# A nanobody against a tea cystatin, one design at a time

A phenylalanine on a helix, beside a β-strand, marks the site on this target, a cystatin domain-containing protein from tea (Camellia sinensis var. sinensis).

Target sequence: MTHEDSLRYNKQVKESGGFDVETFPNCSNCIRRPLGKLDKRLRKKLECYSKRAIAEFNLKNSTNFQFVKVHKANARLVSGLVYYITFAAKDPAATKFEIFQVSLHAPIRADIKIYLCRIKPKA

Starting nanobody: QVQLQESGGGLVQAGGSLRLSCTVSGRISSRSTMGWFRQAAGKGREFVAAMRWSRDNTYHTDSVKGRFTISKDSAKNTMYLQMNSLKPEDTAVYYCAHSDTLVFYDRPESYDNWGQGTQVTVSS

This is the structural model for those sequences.
Amino acid sequence: MTHEDSLRYNKQVKESGGFDVETFPNCSNCIRRPLGKLDKRLRKKLECYSKRAIAEFNLKNSTNFQFVKVHKANARLVSGLVYYITFAAKDPAATKFEIFQVSLHAPIRADIKIYLCRIKPKA
Amino acid sequence: QVQLQESGGGLVQAGGSLRLSCTVSGRISSRSTMGWFRQAAGKGREFVAAMRWSRDNTYHTDSVKGRFTISKDSAKNTMYLQMNSLKPEDTAVYYCAHSDTLVFYDRPESYDNWGQGTQVTVSS
């Protein structure tokens, strides 16, 4: 990973929270797109995590968003994985979807810990 | 980007009161979440209180319920933390925090902008 690549990576992580980053070569511990195409088992797992996140989000914010689908995810290898999931959810009373971002740690032998869940900030 | 400046900290006897202010420079969106956190020496940042800027929703951690009240003055772009019945265990640096969207309000990781902090010391 070149110095220029490192600067661009760090800027993307800072600006997006890890949700919108390029995959850089020669960086095994970087946030990267692990899923060029989601296999069915991984997709179902990410959907499950997203549903748990939106349930807690609804409780904390007094909202009623219902999960729609995962758009994309990034991951970082740690003890287990940290996932950065972008998913759509919709308030049944609304006409359009909102885009959500959730980050969480999925440890090898424990339940997940959800770090944050937010409506994606507008540019 | 918003910038945050806390004020109103100081030394106070147990049972006393302080009012902290957090002045925000920049635009506060209707979806913004504002929070108060505190950090005692040698510990991590602890959630104290939060509010959604455009709504009446306020949230307080259990240990401060009934004693601390978060509020705002939208005309002054200022958030407040009224702290009554102060205890020595409330001694900490108090930080205000901002996110421009709806978040998990009790998680430090949810917030993008932080003030520099104001010291509150409660003597017995």
């Amino acid at each position: 990973m070149t110095h220029e690549d490192s600067l661009r990576y760090n800027k993307q992580v800072k600006e997006s929270g890890g949700f919108d980053v390029e995959t850089f070569p020669n960086c095994s511990n970087c946030i990267r797109r692990p899923l060029g195409k989601l296999d069915k088992r991984l997709r179902k797992k990410l959907e499950c995590y997203s549903k748990r996140a939106i349930a807690e989000f609804n409780l904390k914010n007094s909202t009623n968003f219902q999960f729609v689908k995962v758009h994309k995810a990034n991951a970082r290898l740690v003890s287990g994985l940290v996932y950065y999931i972008t998913f759509a959810a919709k308030d049944p009373a609304a006409t359009k979807f909102e885009i959500f971002q959730v980050s969480l740690h999925a440890p090898i032998r424990a339940d997940i810990k959800i770090y944050l869940c937010r409506i994606k900030p507008k540019a | 980007q918003v910038q945050l400046q806390e004020s109103g900290g100081g030394l106070v006897q147990a049972g006393g009161s302080l009012r902290l202010s957090c002045t925000v420079s920049g635009r506060i969106s209707s979806r913004s979440t504002m929070g108060w956190f505190r950090q005692a020496a040698g510990k991590g940042r602890e959630f104290v209180a939060a509010m959604r800027w455009s709504r009446d929703n306020t949230y307080h951690t259990d240990s401060v319920k009934g004693r601390f009240t978060i509020s705002k003055d939208s005309a002054k772009n200022t958030m407040y933390l009224q702290m009554n019945s102060l205890k020595p265990e409330d001694t900490a640096v108090y930080y205000c925090a901002h996110s421009d969207t709806l978040v998990f309000y009790d998680r430090p990781e949810s917030y993008d902008n932080w003030g520099q902090g104001t010291q509150v010391t409660v003597s017995s």

Nothing here is measured in a lab: the structures are computed, and each outcome is a prediction model's judgment of the interface. Numbering runs sequentially along each chain, not by an antibody scheme. Substitutions are always in the nanobody, and the partners they touch belong to the target. Each design is built on and compared with the baseline, the best design so far.

## Design 1

In CDR3, Asp100, which grazes the target's Pro121, goes to Asn, and Val103, whose backbone hydrogen-bonds to Asn61, to Glu. The modelled interaction gets weaker. No reliable pose emerges, though an acid at 103 may be hard to accommodate so close to the target.

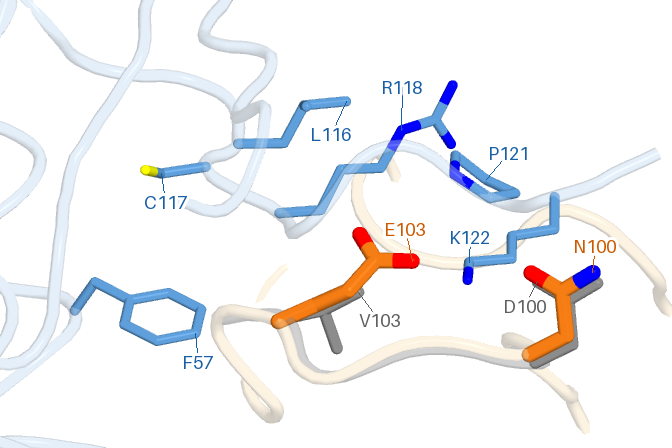
Val103 to Glu and Asp100 to Asn, with old side chains gray, new ones orange, and target residues including Phe57, Arg118 and Pro121 blue. Dashes in these pictures mark polar contacts in a single prediction; the discussion ignores those that don't recur across predictions.

## Design 2

Arg31 to Phe replaces CDR1's salt bridge to Glu98, and Tyr105 to Glu replaces a CDR3 ring resting against Lys60. The pair underperforms in silico. The binding geometry is uncertain, and losing either contact could be responsible.

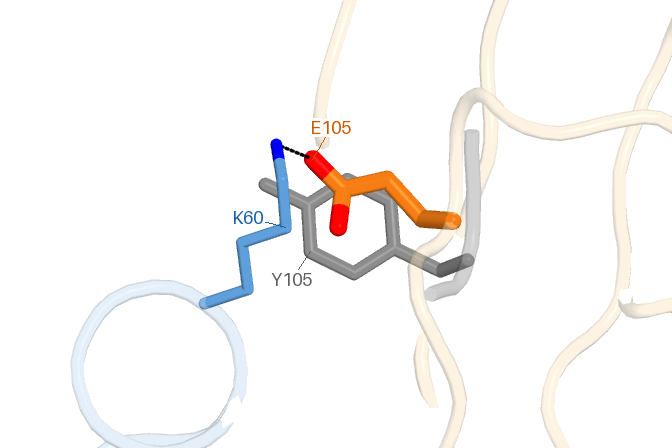
Tyr105 to Glu beside the target's Lys60.

## Design 3

Arg52 in CDR2, hydrogen-bonded to the Asn61 backbone, goes to Met, and Asp100, at the edge by Pro121, to Tyr. The modelled interaction is essentially unchanged, so the baseline stays. Met52 lies against Asn61, perhaps trading a hydrogen bond for packing, while Tyr100 only skims Pro121.

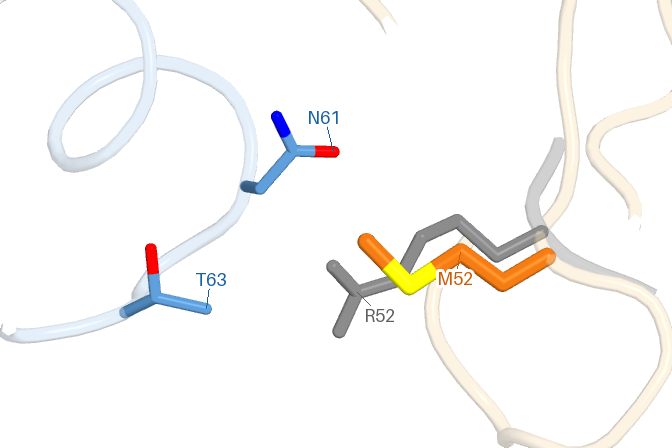
Arg52 to Met near the target's Asn61 and Thr63.

## Design 4

Tyr105 to Ile changes the residue against Lys60. Arg107 to Ser, also in CDR3, removes an arginine that pairs with Glu56, hydrogen-bonds to the Ile114 backbone and sits near the positive Lys60. Together they are predicted to destabilize the complex. Without a dependable pose, I can only suspect that branched isoleucine covers the lysine less well than a flat ring.

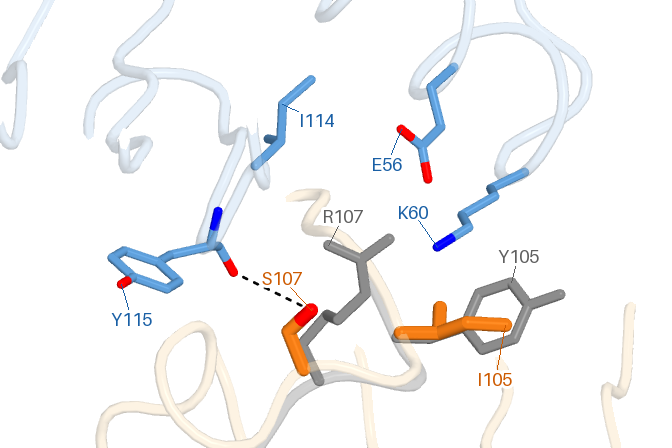
Arg107 to Ser and Tyr105 to Ile, with the target's Glu56, Lys60 and Ile114.

## Design 5

The peripheral Asp100 goes to Tyr, and Leu102 to Thr. This CDR3 leucine nestles against Phe57 and Ile119 and pairs its backbone with that of Ile119. The design underperforms in silico and cannot be placed reliably. Since Tyr100 is tolerated in design 3, suspicion falls on the small, polar threonine facing a hydrophobic patch.

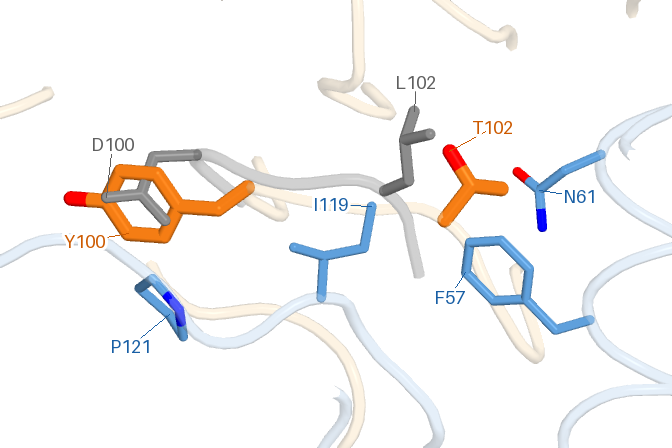
Leu102 to Thr and Asp100 to Tyr, with the target's Phe57, Ile119 and Pro121.

## Design 6

Leu102 to Val shortens the side chain on Phe57 and Ile119, while Val103 to Arg adds bulk and charge where the backbone meets Asn61. A weaker modelled interaction results, with no trustworthy geometry. Valine may not reach far enough, or the arginine may be repelled by the target's Arg118.

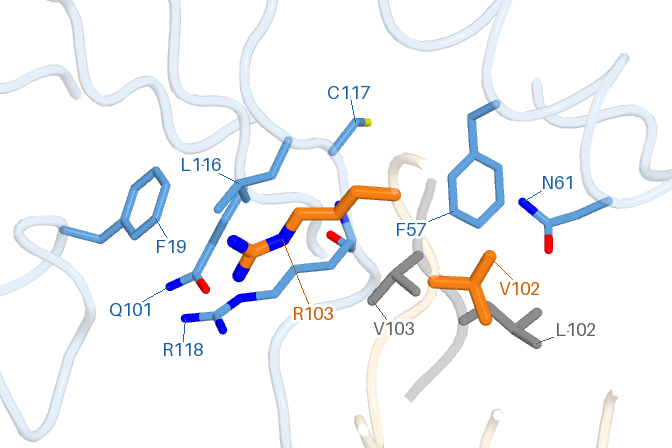
Leu102 to Val and Val103 to Arg, overlaid on the baseline pose near the target's Phe57, Asn61 and Arg118.

## Design 7

Phe104 goes to Ile, and Tyr105, the neighbor of Lys60, to Asn. Phe104 reaches from CDR3 between helix and strand, touching Glu56, Phe57, Lys60, Ile114, Leu116 and Cys117. The substitutions are predicted to destabilize the complex. The new contacts are unresolved, but removing both rings probably costs considerable packing.

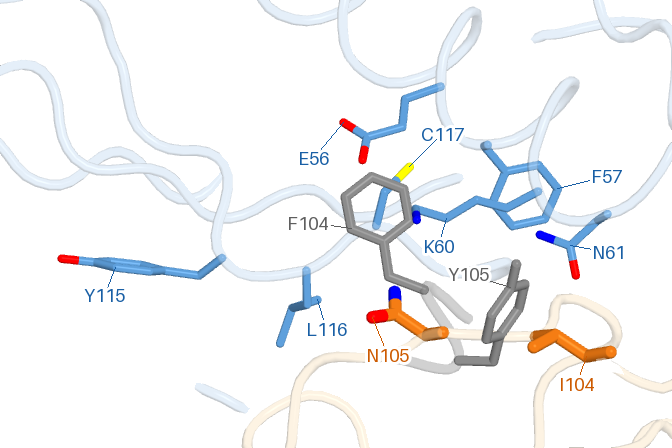
Phe104 to Ile and Tyr105 to Asn, superimposed on the baseline pose by the target's Phe57, Lys60 and Leu116.

## Design 8

Here Asp100, near Pro121, goes to Gly; Phe104, between helix and strand, to Asp; and Arg107, the partner of Glu56, to Lys. The modelled interaction weakens, leaving no convincing pose. A carboxylate in a largely hydrophobic groove seems the likeliest cause, though it is not tested alone.

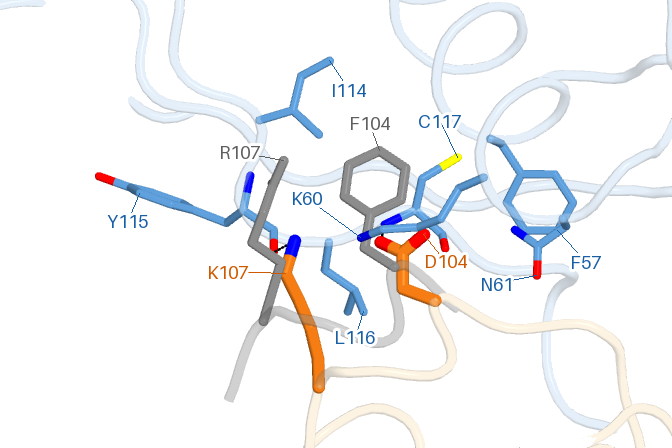
Phe104 to Asp and Arg107 to Lys, with the target's Phe57, Lys60 and Ile114.

## Design 9

Tyr59 to Lys alters a CDR2 residue hydrogen-bonded to the Lys60 backbone, and Phe104 to Ala trims the side chain in the groove to a methyl. This combination underperforms in silico. Its placement is unclear; alanine would leave the groove mostly empty, and the new lysine could repel Lys60.

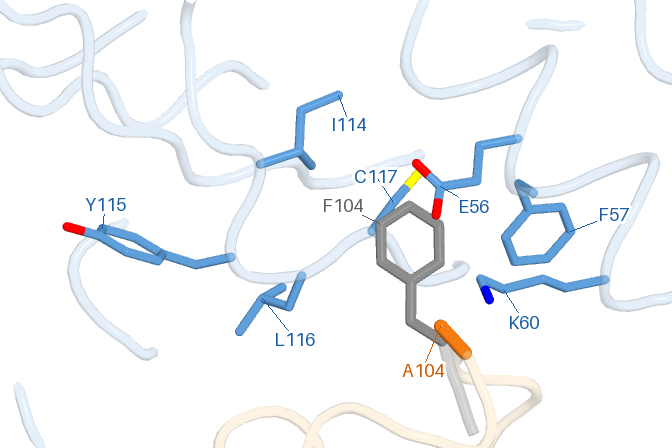
Phe104 to Ala, laid over the baseline pose among the target's Phe57, Ile114 and Cys117.

## Design 10

Leu102, against Phe57 and Ile119, goes to Asn, and CDR3's Asp106, salt-bridged to Lys60, to Glu. The prediction is a less stable complex, with no settled pose. An amide probably suits the hydrophobic patch poorly, although the longer acid could also misalign the salt bridge.

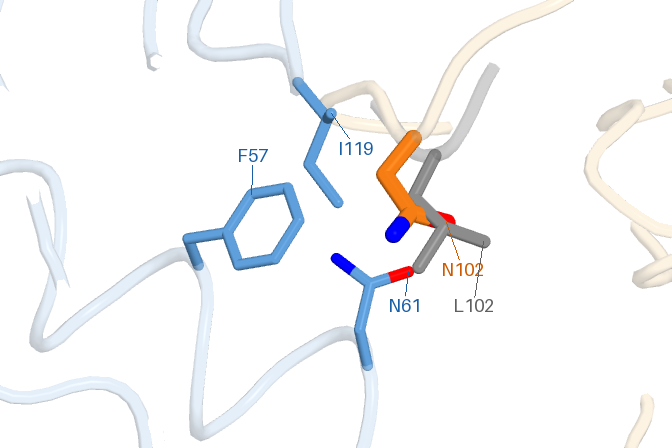
Leu102 to Asn, overlaid on the baseline pose beside the target's Phe57, Asn61 and Ile119.

## Design 11

Asp100 to Lys reverses the charge near Pro121, Phe104 to Trp enlarges the ring in the groove, and Arg107 to Pro removes the side chain reaching Glu56 and Ile114. The modelled interaction gets weaker. Tryptophan may be too large, but there is no reliable structure to help separate the three effects.

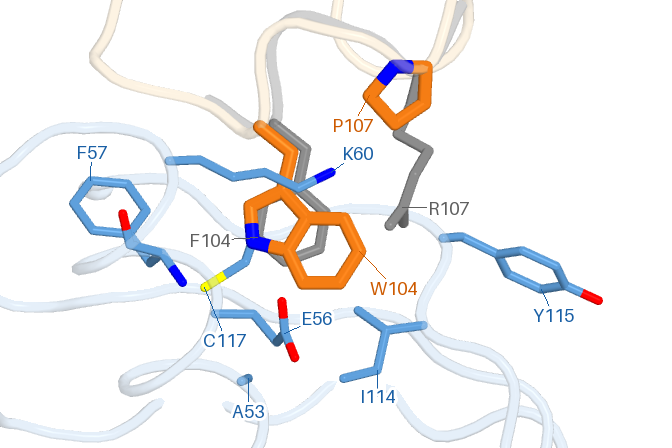
Phe104 to Trp and Arg107 to Pro, with the target's Ala53, Glu56, Phe57 and Ile114.

## Design 12

Thr101 in CDR3, which leans on Arg118 and hydrogen-bonds to the Ile119 backbone, goes to Ala, and Tyr105, on Lys60, to Val. The design underperforms in silico. Its contacts are uncertain, but the smaller residues may lose their hold on strand and helix respectively.

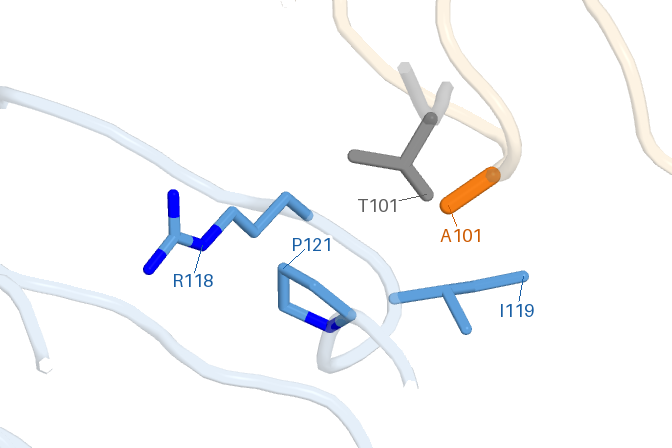
Thr101 to Ala beside the target's Arg118, Ile119 and Pro121.

## Design 13

Arg52 to Lys keeps a positive charge at the Asn61 backbone, while Asp112 to Lys reverses a CDR3 charge paired with Arg118. Predicted stability holds about level, and the starting nanobody remains the baseline. Lys52 keeps the hydrogen bond and rests against Asn61, Lys112 finds no lasting partner, and the nanobody's Tyr59 loses its bond to Lys60. Neither that bond nor the Arg118 salt bridge appears essential.

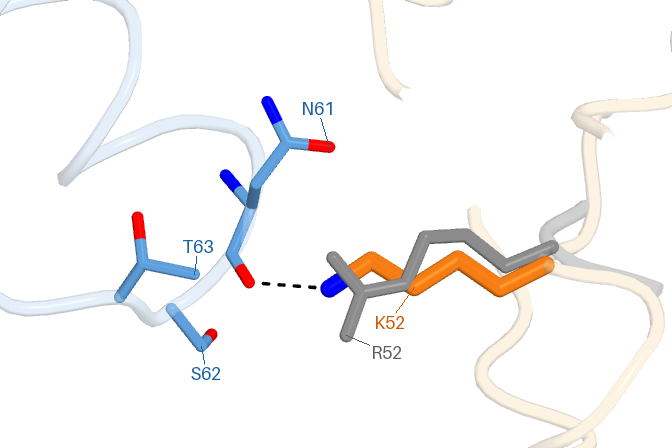
Arg52 to Lys near the target's Asn61, Ser62 and Thr63.

## Design 14

Arg52, bonded to the Asn61 backbone, goes to Asp, and Phe104, filling the groove, to Met. The pair is predicted to stabilize the complex and becomes the baseline.

Met104 touches Glu56, Phe57, Ile114 and Cys117 and gains a main-chain hydrogen bond with Cys117. Asp52 hardly reaches Asn61, but the nanobody's Arg55 now bonds to that residue's backbone. Thr101 also gains contact with the target's Pro121, Tyr59 loses its bond to Lys60, and Arg107 no longer crowds that lysine. Flexible, nonpolar methionine plausibly fits the groove, yet the gain could equally come from the rearranged CDR2 contacts.

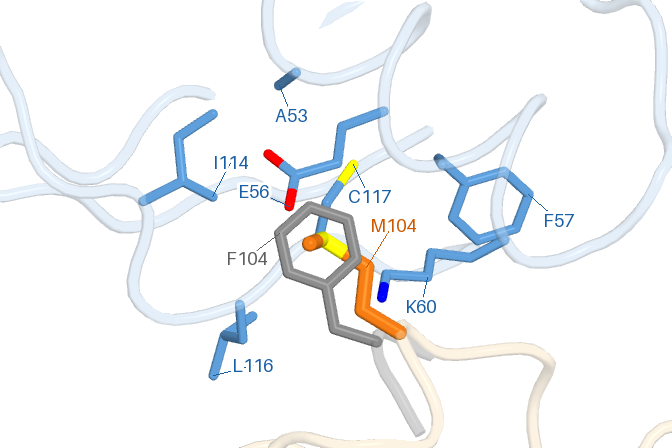
Phe104 to Met among the target's Glu56, Phe57, Ile114 and Cys117.

## Design 15

Arg55 to Tyr replaces CDR2's new partner for the Asn61 backbone, and Ser110 to Ala alters a CDR3 residue that brushes Leu116. The modelled interaction gets much weaker, and no credible pose remains. Given how little the serine touches, losing the arginine is the more likely cause.

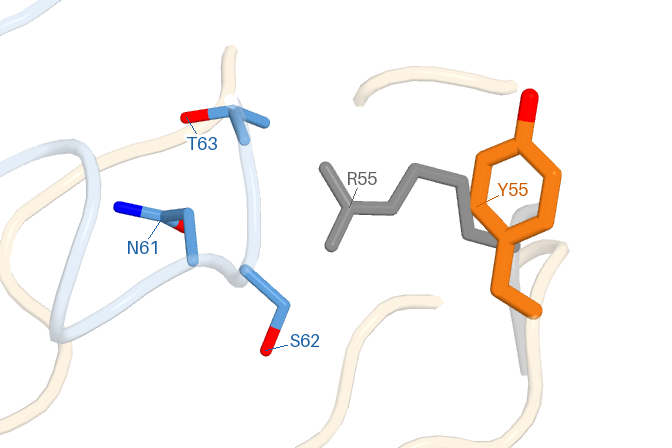
Arg55 to Tyr beside the target's Asn61, Ser62 and Thr63.

## Design 16

Val103, which now contacts Arg118 as well as bonding to Asn61, goes to Gly, and Met104, in the groove, back to Phe. This outperforms the baseline in silico and replaces it, with Asp52 retained.

Gly103 keeps the backbone bond to Asn61. Phe104 recovers Lys60 and Leu116 while preserving the bond with Cys117, and the nanobody's Arg107 is again near Lys60. Glycine's flexibility may help seat the ring, but the two contributions cannot be separated.

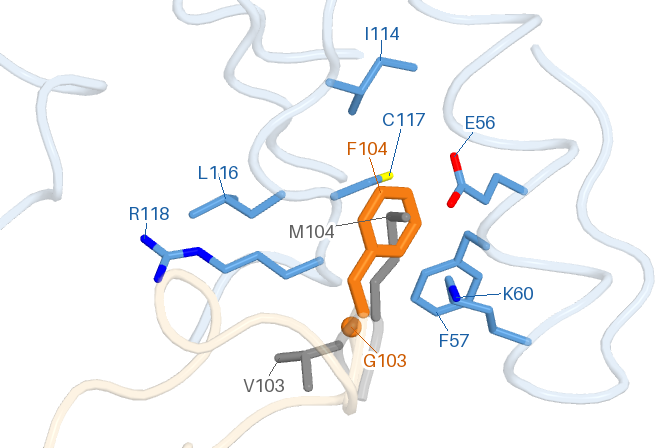
Met104 to Phe and Val103 to Gly, with the target's Phe57, Lys60, Cys117 and Arg118.

## Design 17

Asp100, lightly touching Pro121 and Lys122, goes to Tyr, and Asp106, paired with Lys60, to Gln. These are predicted to destabilize the complex severely, and the pose becomes unreliable. Neutralizing the partner of Lys60 is the natural suspect, since Tyr100 is tolerated in design 3, albeit on another background.

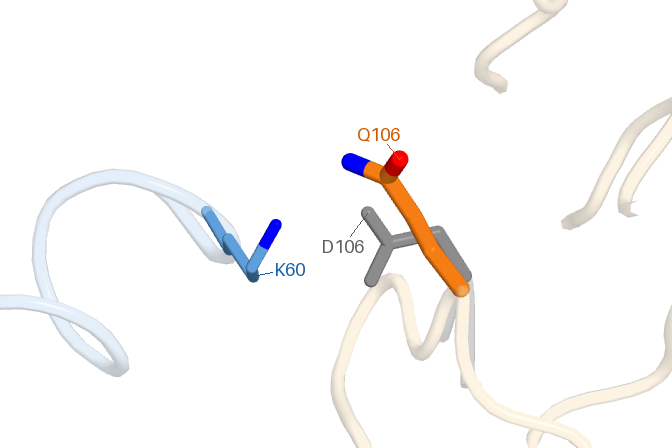
Asp106 to Gln, superimposed on the baseline pose next to the target's Lys60.

## Design 18

In CDR2, Asp52, grazing Asn61, goes to Asn, and Ser54, which has no consistent partner, to Gly. Arg107, bonded to Glu56 and Ile114 but close to Lys60, goes to Pro. The modelled interaction gets stronger, and all three substitutions are kept.

Asn52 still only grazes Asn61, Gly54 has no regular contact, and Pro107 just brushes Tyr115. The nanobody's Tyr59 regains its bond to Lys60 and packs against it, while Arg31 loses a contact with the target's Ile119. The new side chains' contacts do not explain the gain. Relief of repulsion near Lys60 or altered loop shapes might, although Pro107 also appears in design 11, which underperforms.

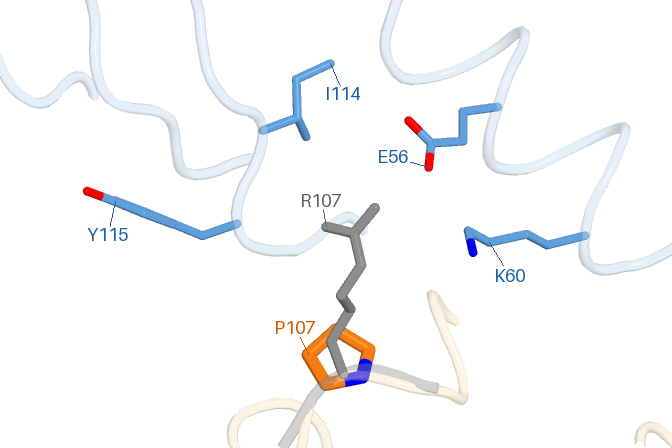
Arg107 to Pro, with the target's Glu56, Lys60, Ile114 and Tyr115.

## What this target wants

Design 18 is the best overall and far outperforms the start in silico. Its net substitutions are Arg52 to Asn, Ser54 to Gly, Val103 to Gly and Arg107 to Pro, and its interface is predicted with confidence.

Final nanobody: QVQLQESGGGLVQAGGSLRLSCTVSGRISSRSTMGWFRQAAGKGREFVAAMNWGRDNTYHTDSVKGRFTISKDSAKNTMYLQMNSLKPEDTAVYYCAHSDTLGFYDPPESYDNWGQGTQVTVSS

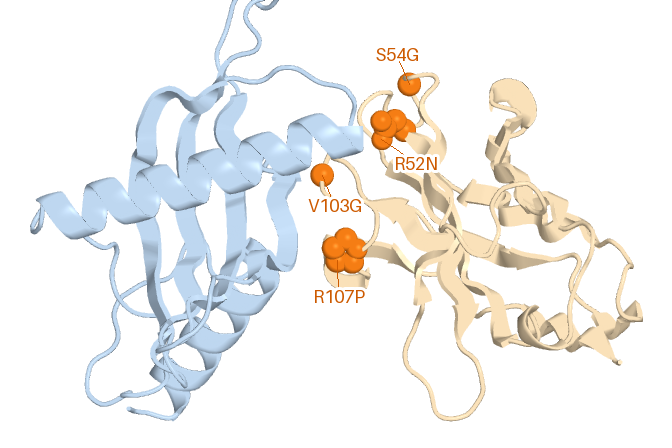
The final complex, with the target pale blue, the nanobody pale orange and side chains that differ from the start as orange spheres.

The predictions favor a CDR3 that pairs its backbone with the target's Cys117 and Ile119 and sets hydrophobic side chains around Phe57. That means leucine at 102 and phenylalanine at 104, where methionine is also accommodated. Between them, glycine suffices for the backbone bond to Asn61. Thr101 adds a hydrogen bond to the strand.

Around the target's Lys60, they favor a short acid at 106 and tyrosines at 105 and, less critically, 59. The nanobody's Arg55 bonds to the backbone of Asn61 and Ser62, and its Arg31 pairs with Glu98. Position 52 accepts varied chemistry, and the salt bridges from 107 and 112 appear dispensable in some combinations.

The predictions disfavor designs with shorter or polar residues at 102, charge at 103, or small, branched, acidic or oversized residues at 104, as well as those that replace Arg55, Tyr105 or Asp106. Because every design combines substitutions, these preferences for single positions remain inferences.